# Side chain by side chain: an antibody against a Pseudomonas DUF1652 protein

A lone histidine sits among the helical residues of the binding site on our target, a DUF1652 domain-containing protein from Pseudomonas. The site mixes leucines with glutamates and extends from the helices to neighboring strands and loops. The binder is an antibody Fv, numbered sequentially along each chain. No experiment stands behind the structures or binding outcomes here; both are predictions.

Target sequence: MLSTLELRHLIESAFLPLSCECRIDPGGSLHAQIFEPVTGRVELLVTGIPASSLSGNLAITKLIGDIRHDLKATHERRGLQRIR

Starting design: VH: QVQLVQSGAEVKKPGASVKVSCKAFGYGFTYFAVHWVRQAPGQGLEWVGWILPLLGDTNYAQKFQGRVTMTRDTSISTAYMELSRLRSDDTAVYYCARALTQYMELDIWGQGTMVTVSS VL: DIQMTQSPSSVSASVGDRVTIACRASESVSNSLNWYQQRPGKAPQLLIYAADKLESGVPSRFSGSGSGTDFTLTINSLQPEDFATYYCQQWVRGTITFGGGTKLEIK

A model of the two together, with the target as the first chain:
């Protein structure tokens, strides 16, 4: 099982050039806020991921992939909204 | 103990390539970014780029885009930096360093690898 | 890219002196600013991270302050081992930039 430090560093490093702040609450749930570092605009908020479910490289890789997919979808929605 | 051990000094001719290795000991290599930083003789520190070993994601300083490739082999806890089309101003000590937290503070440094580019 | 301006480029001081080194970013880096010491012929060593947090094992005579664009490293009561070159380093938008360095020499 990865340490809190290992897990946080990995997740916080995965979404550049966006910044990520990751924490694990006392209940063992992981929360990640992905944001634009200059403006502070939150691009995606991920909450309630049991840290126990992130017990190996495959699970963590899947989580990162899912978040990256959601970020891409968020940018597509923003692009459509900005047409006007 | 936590440490990074780099490959030995290299002497290269202009136009050649060099590949420097950085082997990690005493920590979870896969889960922490490895940065590469160089220092020309008598000069300051210059960031080259970084790799996140789990996925192999990289980010390079703009100056090195197209000439640098960073890779890793997680089975032997080793990161690599390859620099191509060498020129004399690439002469420097090349360091690898581990980033520890979201502030990317480089808390553990390798001993450095001198790369000399001369005709 | 963010430009990091470090001043002075060199300073002469005596054992026991207080020295202040400045680092200025061309745009805000919040508190993502780290400080390093490099002795001749050695790899750099981390002193301060996140602008004002002391790395484990670093003597309390070292301190950091600042946020945004203006940062300061202070060394109280210089010791012989403190004569070295000092670098600031930022991390914003996935890149690192170092300051040009400040060489601290014995007077």
């Amino acid at each position: 099982m990865l340490s809190t430090l290992e897990l946080r560093h990995l997740i916080e490093s995965a979404f550049l050039p966006l910044s990520c702040e990751c924490r694990i609450d006392p209940g063992g749930s992981l929360h990640a806020q992905i944001f634009e570092p200059v403006t502070g605009r939150v691009e995606l908020l991920v909450t309630g991921i049991p840290a126990s479910s992130l017990s190996g490289n495959l699970a963590i890789t899947k989580l990162i992939g899912d978040i990256r997919h959601d970020l891409k979808a968020t940018h597509e929605r923003r692009g459509l909204q900005r047409i006007r | 103990q936590v440490q990074l051990v780099q490959s030995g000094a290299e002497v290269k001719k202009p136009g050649a390539s060099v590949k420097v290795s950085c082997k990690a000991f005493g920590y979870g290599f896969t889960y922490f970014a490895v940065h590469w930083v160089r220092q020309a003789p008598g000069q300051g520190l210059e960031w080259v780029g970084w790799i996140l070993p789990l996925l192999g994601d990289t980010n390079y300083a703009q100056k090195f885009q197209g000439r640098v490739t960073m890779t890793r082999d997680t089975s032997i806890s080793t990161a690599y930096m390859e620099l191509s089309r060498l020129r004399s101003d690439d002469t420097a000590v090349y360091y690898c360093a581990r980033a520890l937290t979201q502030y990317m503070e480089l808390d553990i440094w390798g001993q450095g690898t001198m790369v000399t580019v001369s005709s | 890219d963010i430009q990091m301006t470090q001043s002075p480029s060199s300073v002469s001081a005596s054992v026991g002196d207080r020295v202040t080194i400045a680092c200025r970013a061309s745009e805000s880096v919040s508190n993502s600013l780290n400080w390093y010491q490099q002795r001749p012929g050695k790899a750099p060593q981390l002193l301060i991270y996140a602008a004002d947090k002391l790395e484990s094992g670093v003597p309390s005579r070292f301190s950091g302050s600042g946020s945004g664009t203006d940062f300061t490293l202070t060394i109280n009561s210089l010791q012989p081992e403190d004569f070295a070159t000092y670098y600031c380093q930022q991390w914003v938008r996935g890149t690192i930039t170092f300051g040009g360095g400040t060489k601290l020499e014995i007077k």

Each variant is compared with the parent, meaning the best design so far. Antibody residues are labelled heavy or light, and all others belong to the target.

1. As a result of heavy Y31V, in CDR-H1, much predicted affinity is lost. The tyrosine rests against the target's Leu2, Glu6 and Asn57 and hydrogen bonds to Asn57. The valine variant cannot be placed reliably, perhaps because valine has neither the reach nor the hydroxyl for those contacts.

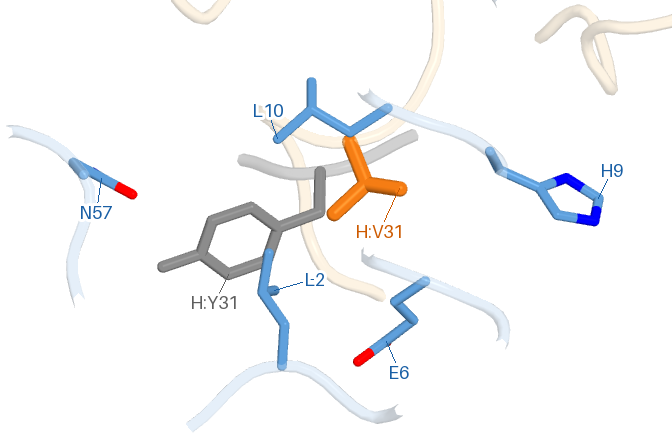
Heavy Y31V near target Leu2, Glu6 and Asn57, with the old side chain gray, the new one orange and target residues blue. Throughout, dashed lines are the polar contacts of just the one model drawn; the description keeps to bonds found in a majority of the models.

2. The heavy L54Y variant is predicted to bind far worse. This CDR-H2 leucine lies against target Leu10 and Asn57, and with tyrosine no convincing complex emerges. The ring may be too bulky for this helical surface.

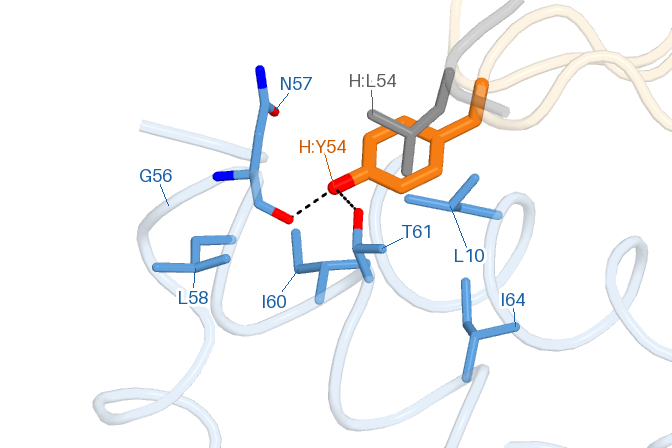
Heavy L54Y with target Leu10, Asn57, Ile60 and Thr61.

3. The model suggests that heavy T101G and Q102R, both in CDR-H3, leave affinity higher than before. The threonine and its replacement only graze the target. The glutamine contacts target Glu12, whereas arginine forms salt bridges with Glu12 and Glu21 and hydrogen bonds to the Cys22 backbone. Charge pairing plausibly outweighs repulsion from nearby target Arg8, but other contacts shift too, and neither edit is tested alone. This variant becomes the parent.

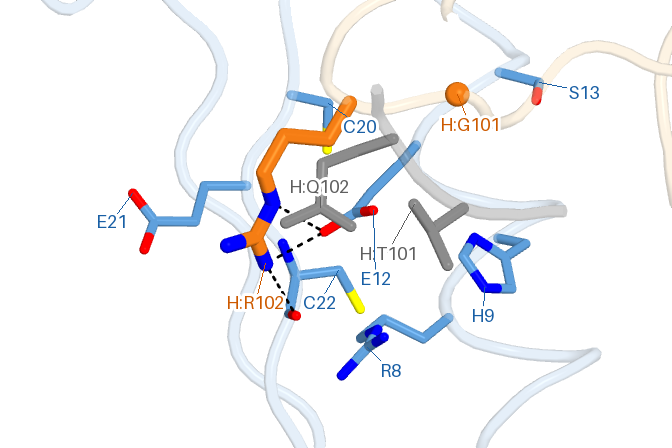
Heavy T101G and Q102R with target Arg8, Glu12, Glu21 and Cys22.

4. With heavy L55D, in CDR-H2, predicted affinity falls steeply. The leucine covers target Thr61 and Ile64, while the aspartate variant has no dependable binding position. Burying a charge against isoleucine is a likely cost.

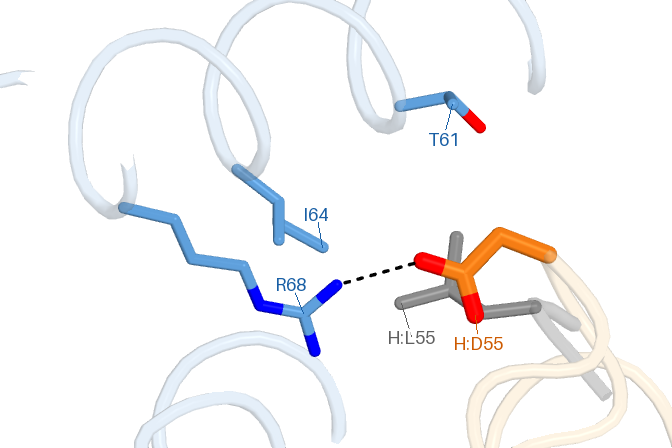
Heavy L55D with target Thr61, Ile64 and Arg68.

5. The heavy L100N variant is expected to bind worse. Leucine at this CDR-H3 position sits against target His9, which asparagine only brushes. The polar amide seems a poorer packing partner for the histidine ring.

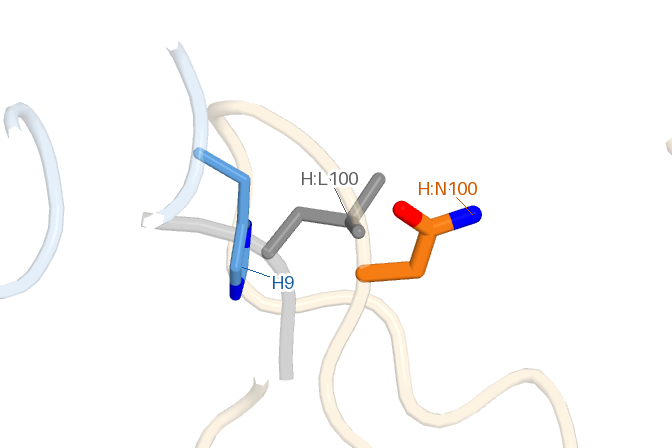
Heavy L100N beside target His9.

6. The model suggests that heavy R102L with light S30W leaves affinity far lower. In the parent, the arginine pairs with target Glu12 and Glu21, and the CDR-L1 serine touches Val38. The variant yields no trustworthy complex. Leucine cannot make salt bridges and tryptophan may crowd the target's loop, so either edit could be responsible.

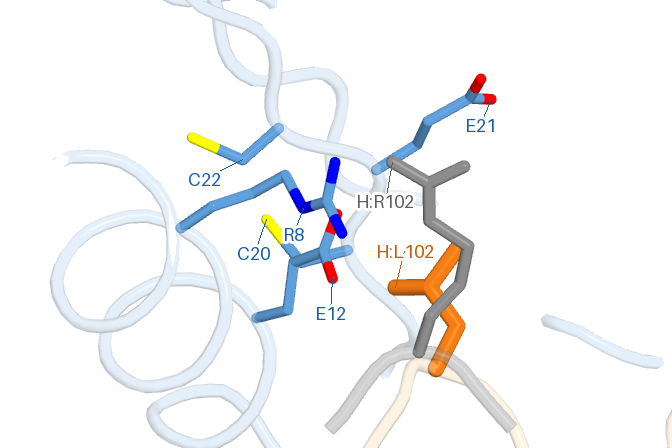
Heavy R102L, laid onto the parent's pose, with target Arg8, Glu12 and Glu21.

7. As a result of light S30Y and R93L, computed affinity drops sharply. The tyrosine keeps the serine's contact with target Val38, adds Pro37 and hydrogen bonds to the Val38 backbone. In CDR-L3, an arginine that skims Pro17 gives way to a leucine against Val38. These contacts look richer and do not explain the loss.

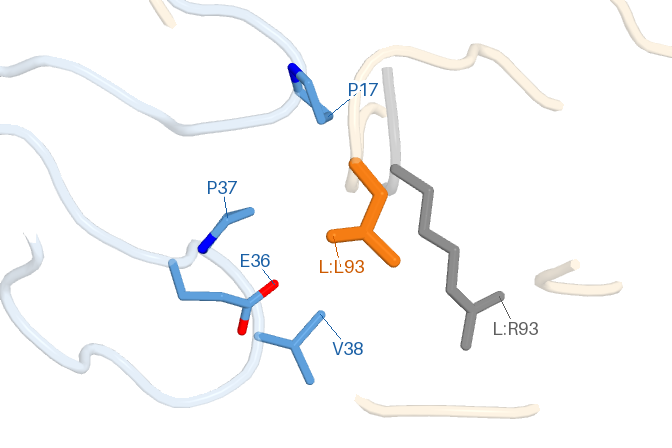
Light R93L with target Pro17, Glu36, Pro37 and Val38.

8. The variant with heavy L100Y and M104W is predicted to bind far worse. Heavy position 100 trades packing against target His9 for Leu5 and a backbone hydrogen bond to His9. The tryptophan keeps the methionine's Leu16 contact and adds Ser13, while light Val92 loses target Val38. Two larger rings in CDR-H3 may disturb the fit, though their effects cannot be separated.

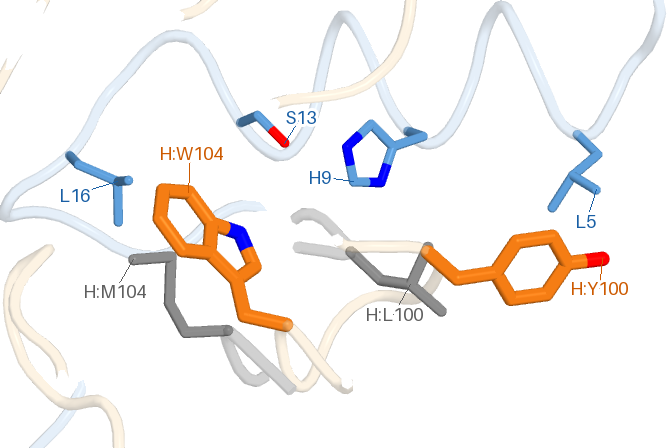
Heavy L100Y and M104W with target Leu5, His9, Ser13 and Leu16.

9. The model suggests that light S32Y, in CDR-L1, raises affinity. Serine scarcely reaches target Pro37, but tyrosine lies against it and hydrogen bonds to Ser19. Aromatic rings pack well on proline, which may account for the gain. Meanwhile, heavy Arg102 loses both its salt bridge to target Glu12 and its close approach to Arg8. The edit joins the parent.

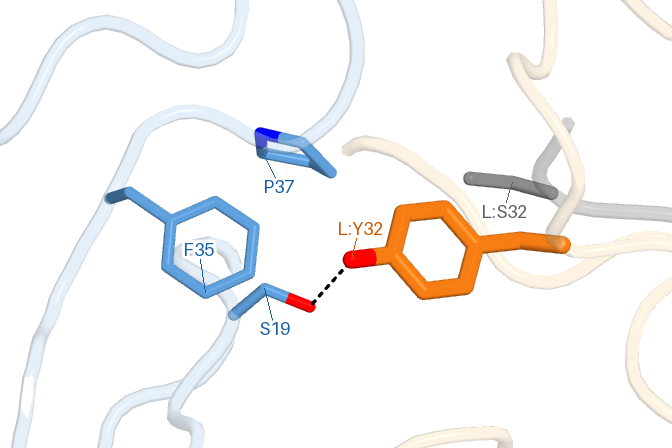
Light S32Y with target Ser19, Phe35 and Pro37.

10. As a result of heavy A33L, in CDR-H1, predicted affinity is gained. Alanine makes no lasting contact in the parent, whereas leucine reaches target Ser13 and Leu16, apparently filling spare room. The backbone of heavy Gly101 also gains a hydrogen bond to Ser13, and light Tyr32 settles against Ser19. This edit is carried forward.

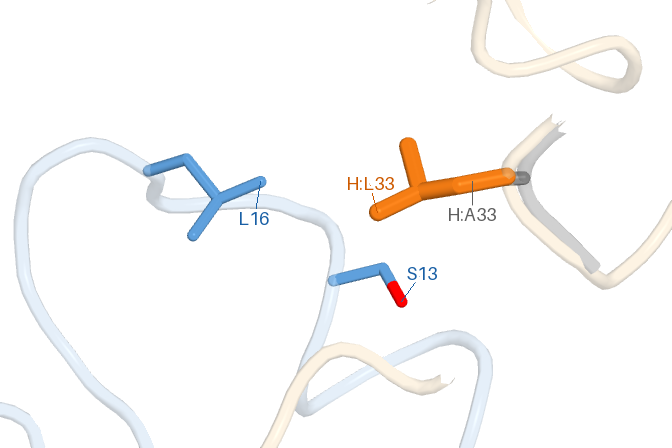
Heavy A33L with target Ser13 and Leu16.

11. The heavy F32H variant is expected to bind worse. The CDR-H1 phenylalanine touches target Glu6 and His9, and histidine keeps only His9. Other losses include the contact of heavy Tyr31 with Glu6 and the bond from heavy Gly101 to Ser13. A smaller, more polar ring may support the surrounding loops less well.

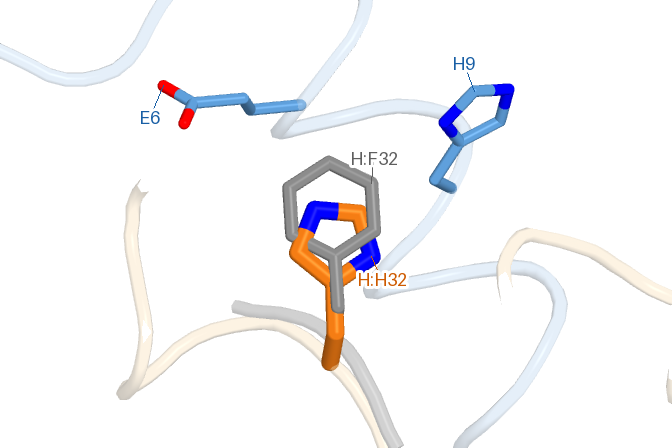
Heavy F32H with target Glu6 and His9.

12. The model suggests that heavy Y31L leaves affinity far lower than before. Leucine retains target Leu2 and Glu6 but gives up Leu10 and Asn57, including the hydrogen bond. Heavy Gly28 and Phe32 also lose their hold on Glu6, and heavy Leu52 on Leu10. Together with the valine result, this implies that hydrophobicity alone is not enough here.

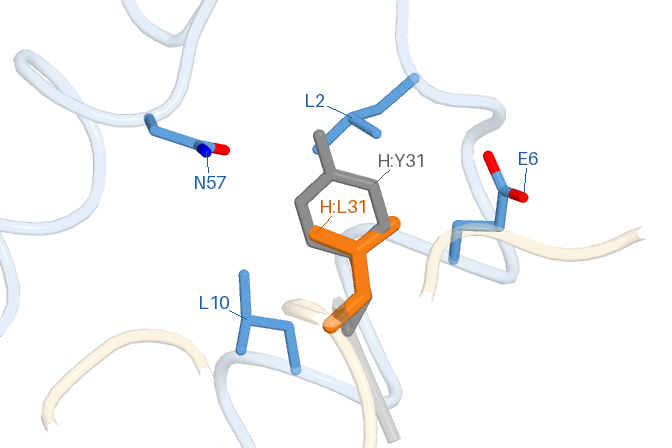
Heavy Y31L with target Leu2, Glu6, Leu10 and Asn57.

13. With light W91S, in CDR-L3, predicted affinity is about unchanged. Tryptophan covers target Leu16 and Ser19, while serine makes no consistent contact. Heavy Arg102 loses its Glu12 contact and Glu21 salt bridge, but light Arg93 gains packing against Pro17 and a salt bridge to Glu36. These shifts may offset one another. The parent keeps its tryptophan.

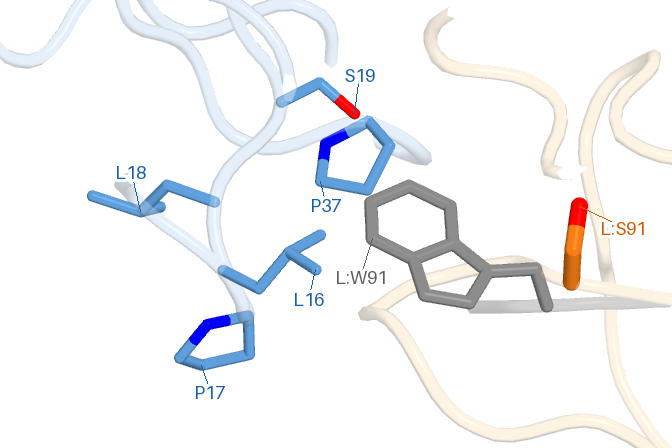
Light W91S with target Leu16, Pro17 and Ser19.

14. The heavy L52D variant binds far worse, according to the model. This CDR-H2 leucine meets target Leu10, and with aspartate the antibody's placement becomes uncertain. As at heavy position 55, a carboxylate probably sheds water at too high a price against a nonpolar partner.

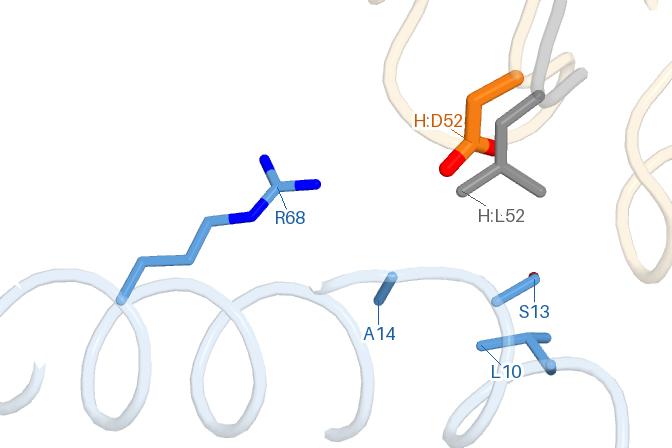
Heavy L52D with target Leu10, Ser13 and Ala14.

15. The model suggests that heavy R102Y lowers affinity. Tyrosine keeps the arginine's packing against target Glu12 and Glu21 and adds Cys20 and Phe35, but it cannot form the Glu21 salt bridge. Hydrogen bonds from heavy Gly101 to Ser13 and light Tyr32 to Ser19 also disappear. The wider contact seems not to repay these polar losses.

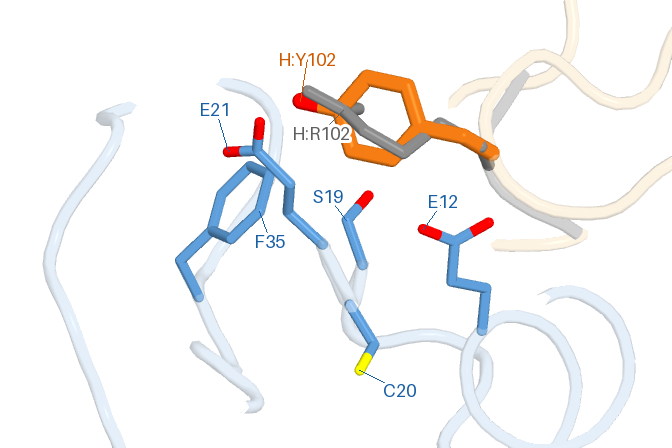
Heavy R102Y with target Glu12, Cys20, Glu21 and Phe35.

16. As a result of heavy R102N, predicted affinity is lost. Where arginine pairs with target Glu21, asparagine only skims Glu12 and the strand from Ser19 to Glu21. It is probably hampered by being both short and neutral. Heavy Gly101 again loses its Ser13 bond, and light Tyr32 stops packing against Ser19.

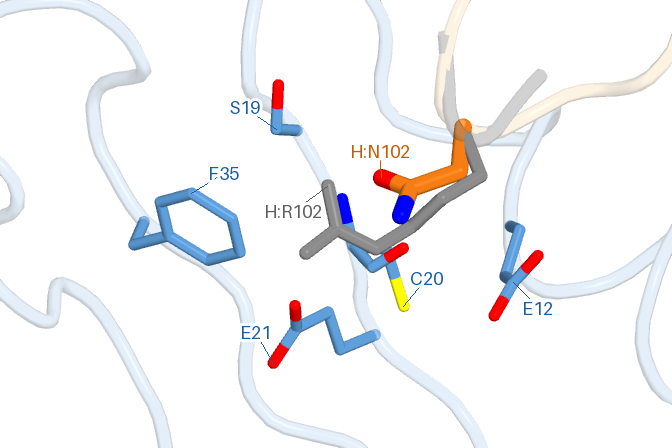
Heavy R102N with target Glu12, Ser19, Cys20 and Glu21.

17. The variant with heavy R102H and light G94Y is expected to bind worse. Histidine touches target Glu21 and Phe35 and hydrogen bonds to the Cys20 backbone. The CDR-L3 tyrosine rests on Pro17, which glycine hardly reaches, and light Arg93 pairs with Glu36. The Glu21 salt bridge and the bond from heavy Gly101 to Ser13 are gone, echoing the previous two variants, although the light edit may also contribute.

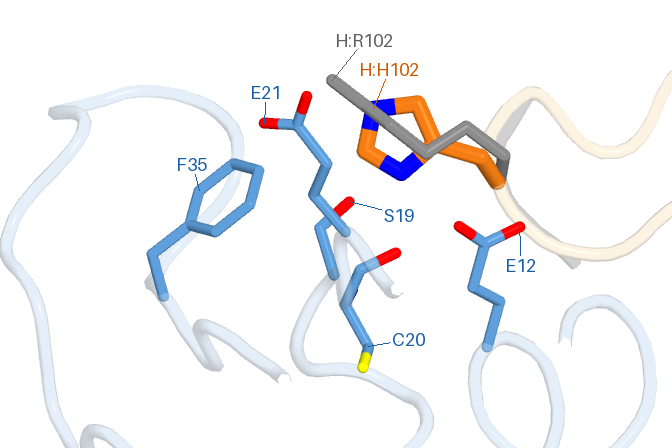
Heavy R102H with target Glu12, Cys20, Glu21 and Phe35.

The best design overall is variant 10, which carries heavy A33L, T101G and Q102R with light S32Y. It is predicted to bind far better than the start, and its interface is modelled with confidence.

Final design: VH: QVQLVQSGAEVKKPGASVKVSCKAFGYGFTYFLVHWVRQAPGQGLEWVGWILPLLGDTNYAQKFQGRVTMTRDTSISTAYMELSRLRSDDTAVYYCARALGRYMELDIWGQGTMVTVSS VL: DIQMTQSPSSVSASVGDRVTIACRASESVSNYLNWYQQRPGKAPQLLIYAADKLESGVPSRFSGSGSGTDFTLTINSLQPEDFATYYCQQWVRGTITFGGGTKLEIK

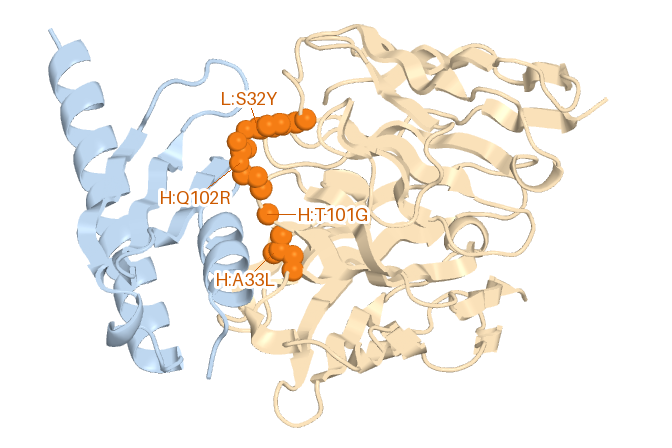
The whole final complex, with the target pale blue, the antibody pale orange and side chains that differ from the start as orange spheres.

So what does this target want? On its helices, the predictions favor aromatic and aliphatic side chains that fit closely. Heavy Tyr31 spans target Leu2, Glu6, Leu10 and Asn57, while heavy Phe32 and Leu100 meet His9. Leucines at heavy positions 52, 54 and 55 cover target Leu10, Thr61 and Ile64, and heavy Leu33 reaches Ser13 and Leu16.

Toward the strands and loops, the predictions favor reach combined with a polar tip: heavy Arg102, alongside heavy Gly101, for target Glu12 and Glu21, and light Tyr32 for Ser19 and Pro37. Light position 91 appears more tolerant, accepting serine in place of tryptophan.

They disfavor aspartate at heavy 52 or 55, tyrosine at heavy 54, aliphatic replacements for heavy Tyr31, smaller or more polar substitutes at heavy 32 and 100, and neutral replacements for heavy Arg102. Extra contacts alone are a poor guide, since several variants with added rings touch new parts of the target and are still predicted to bind worse.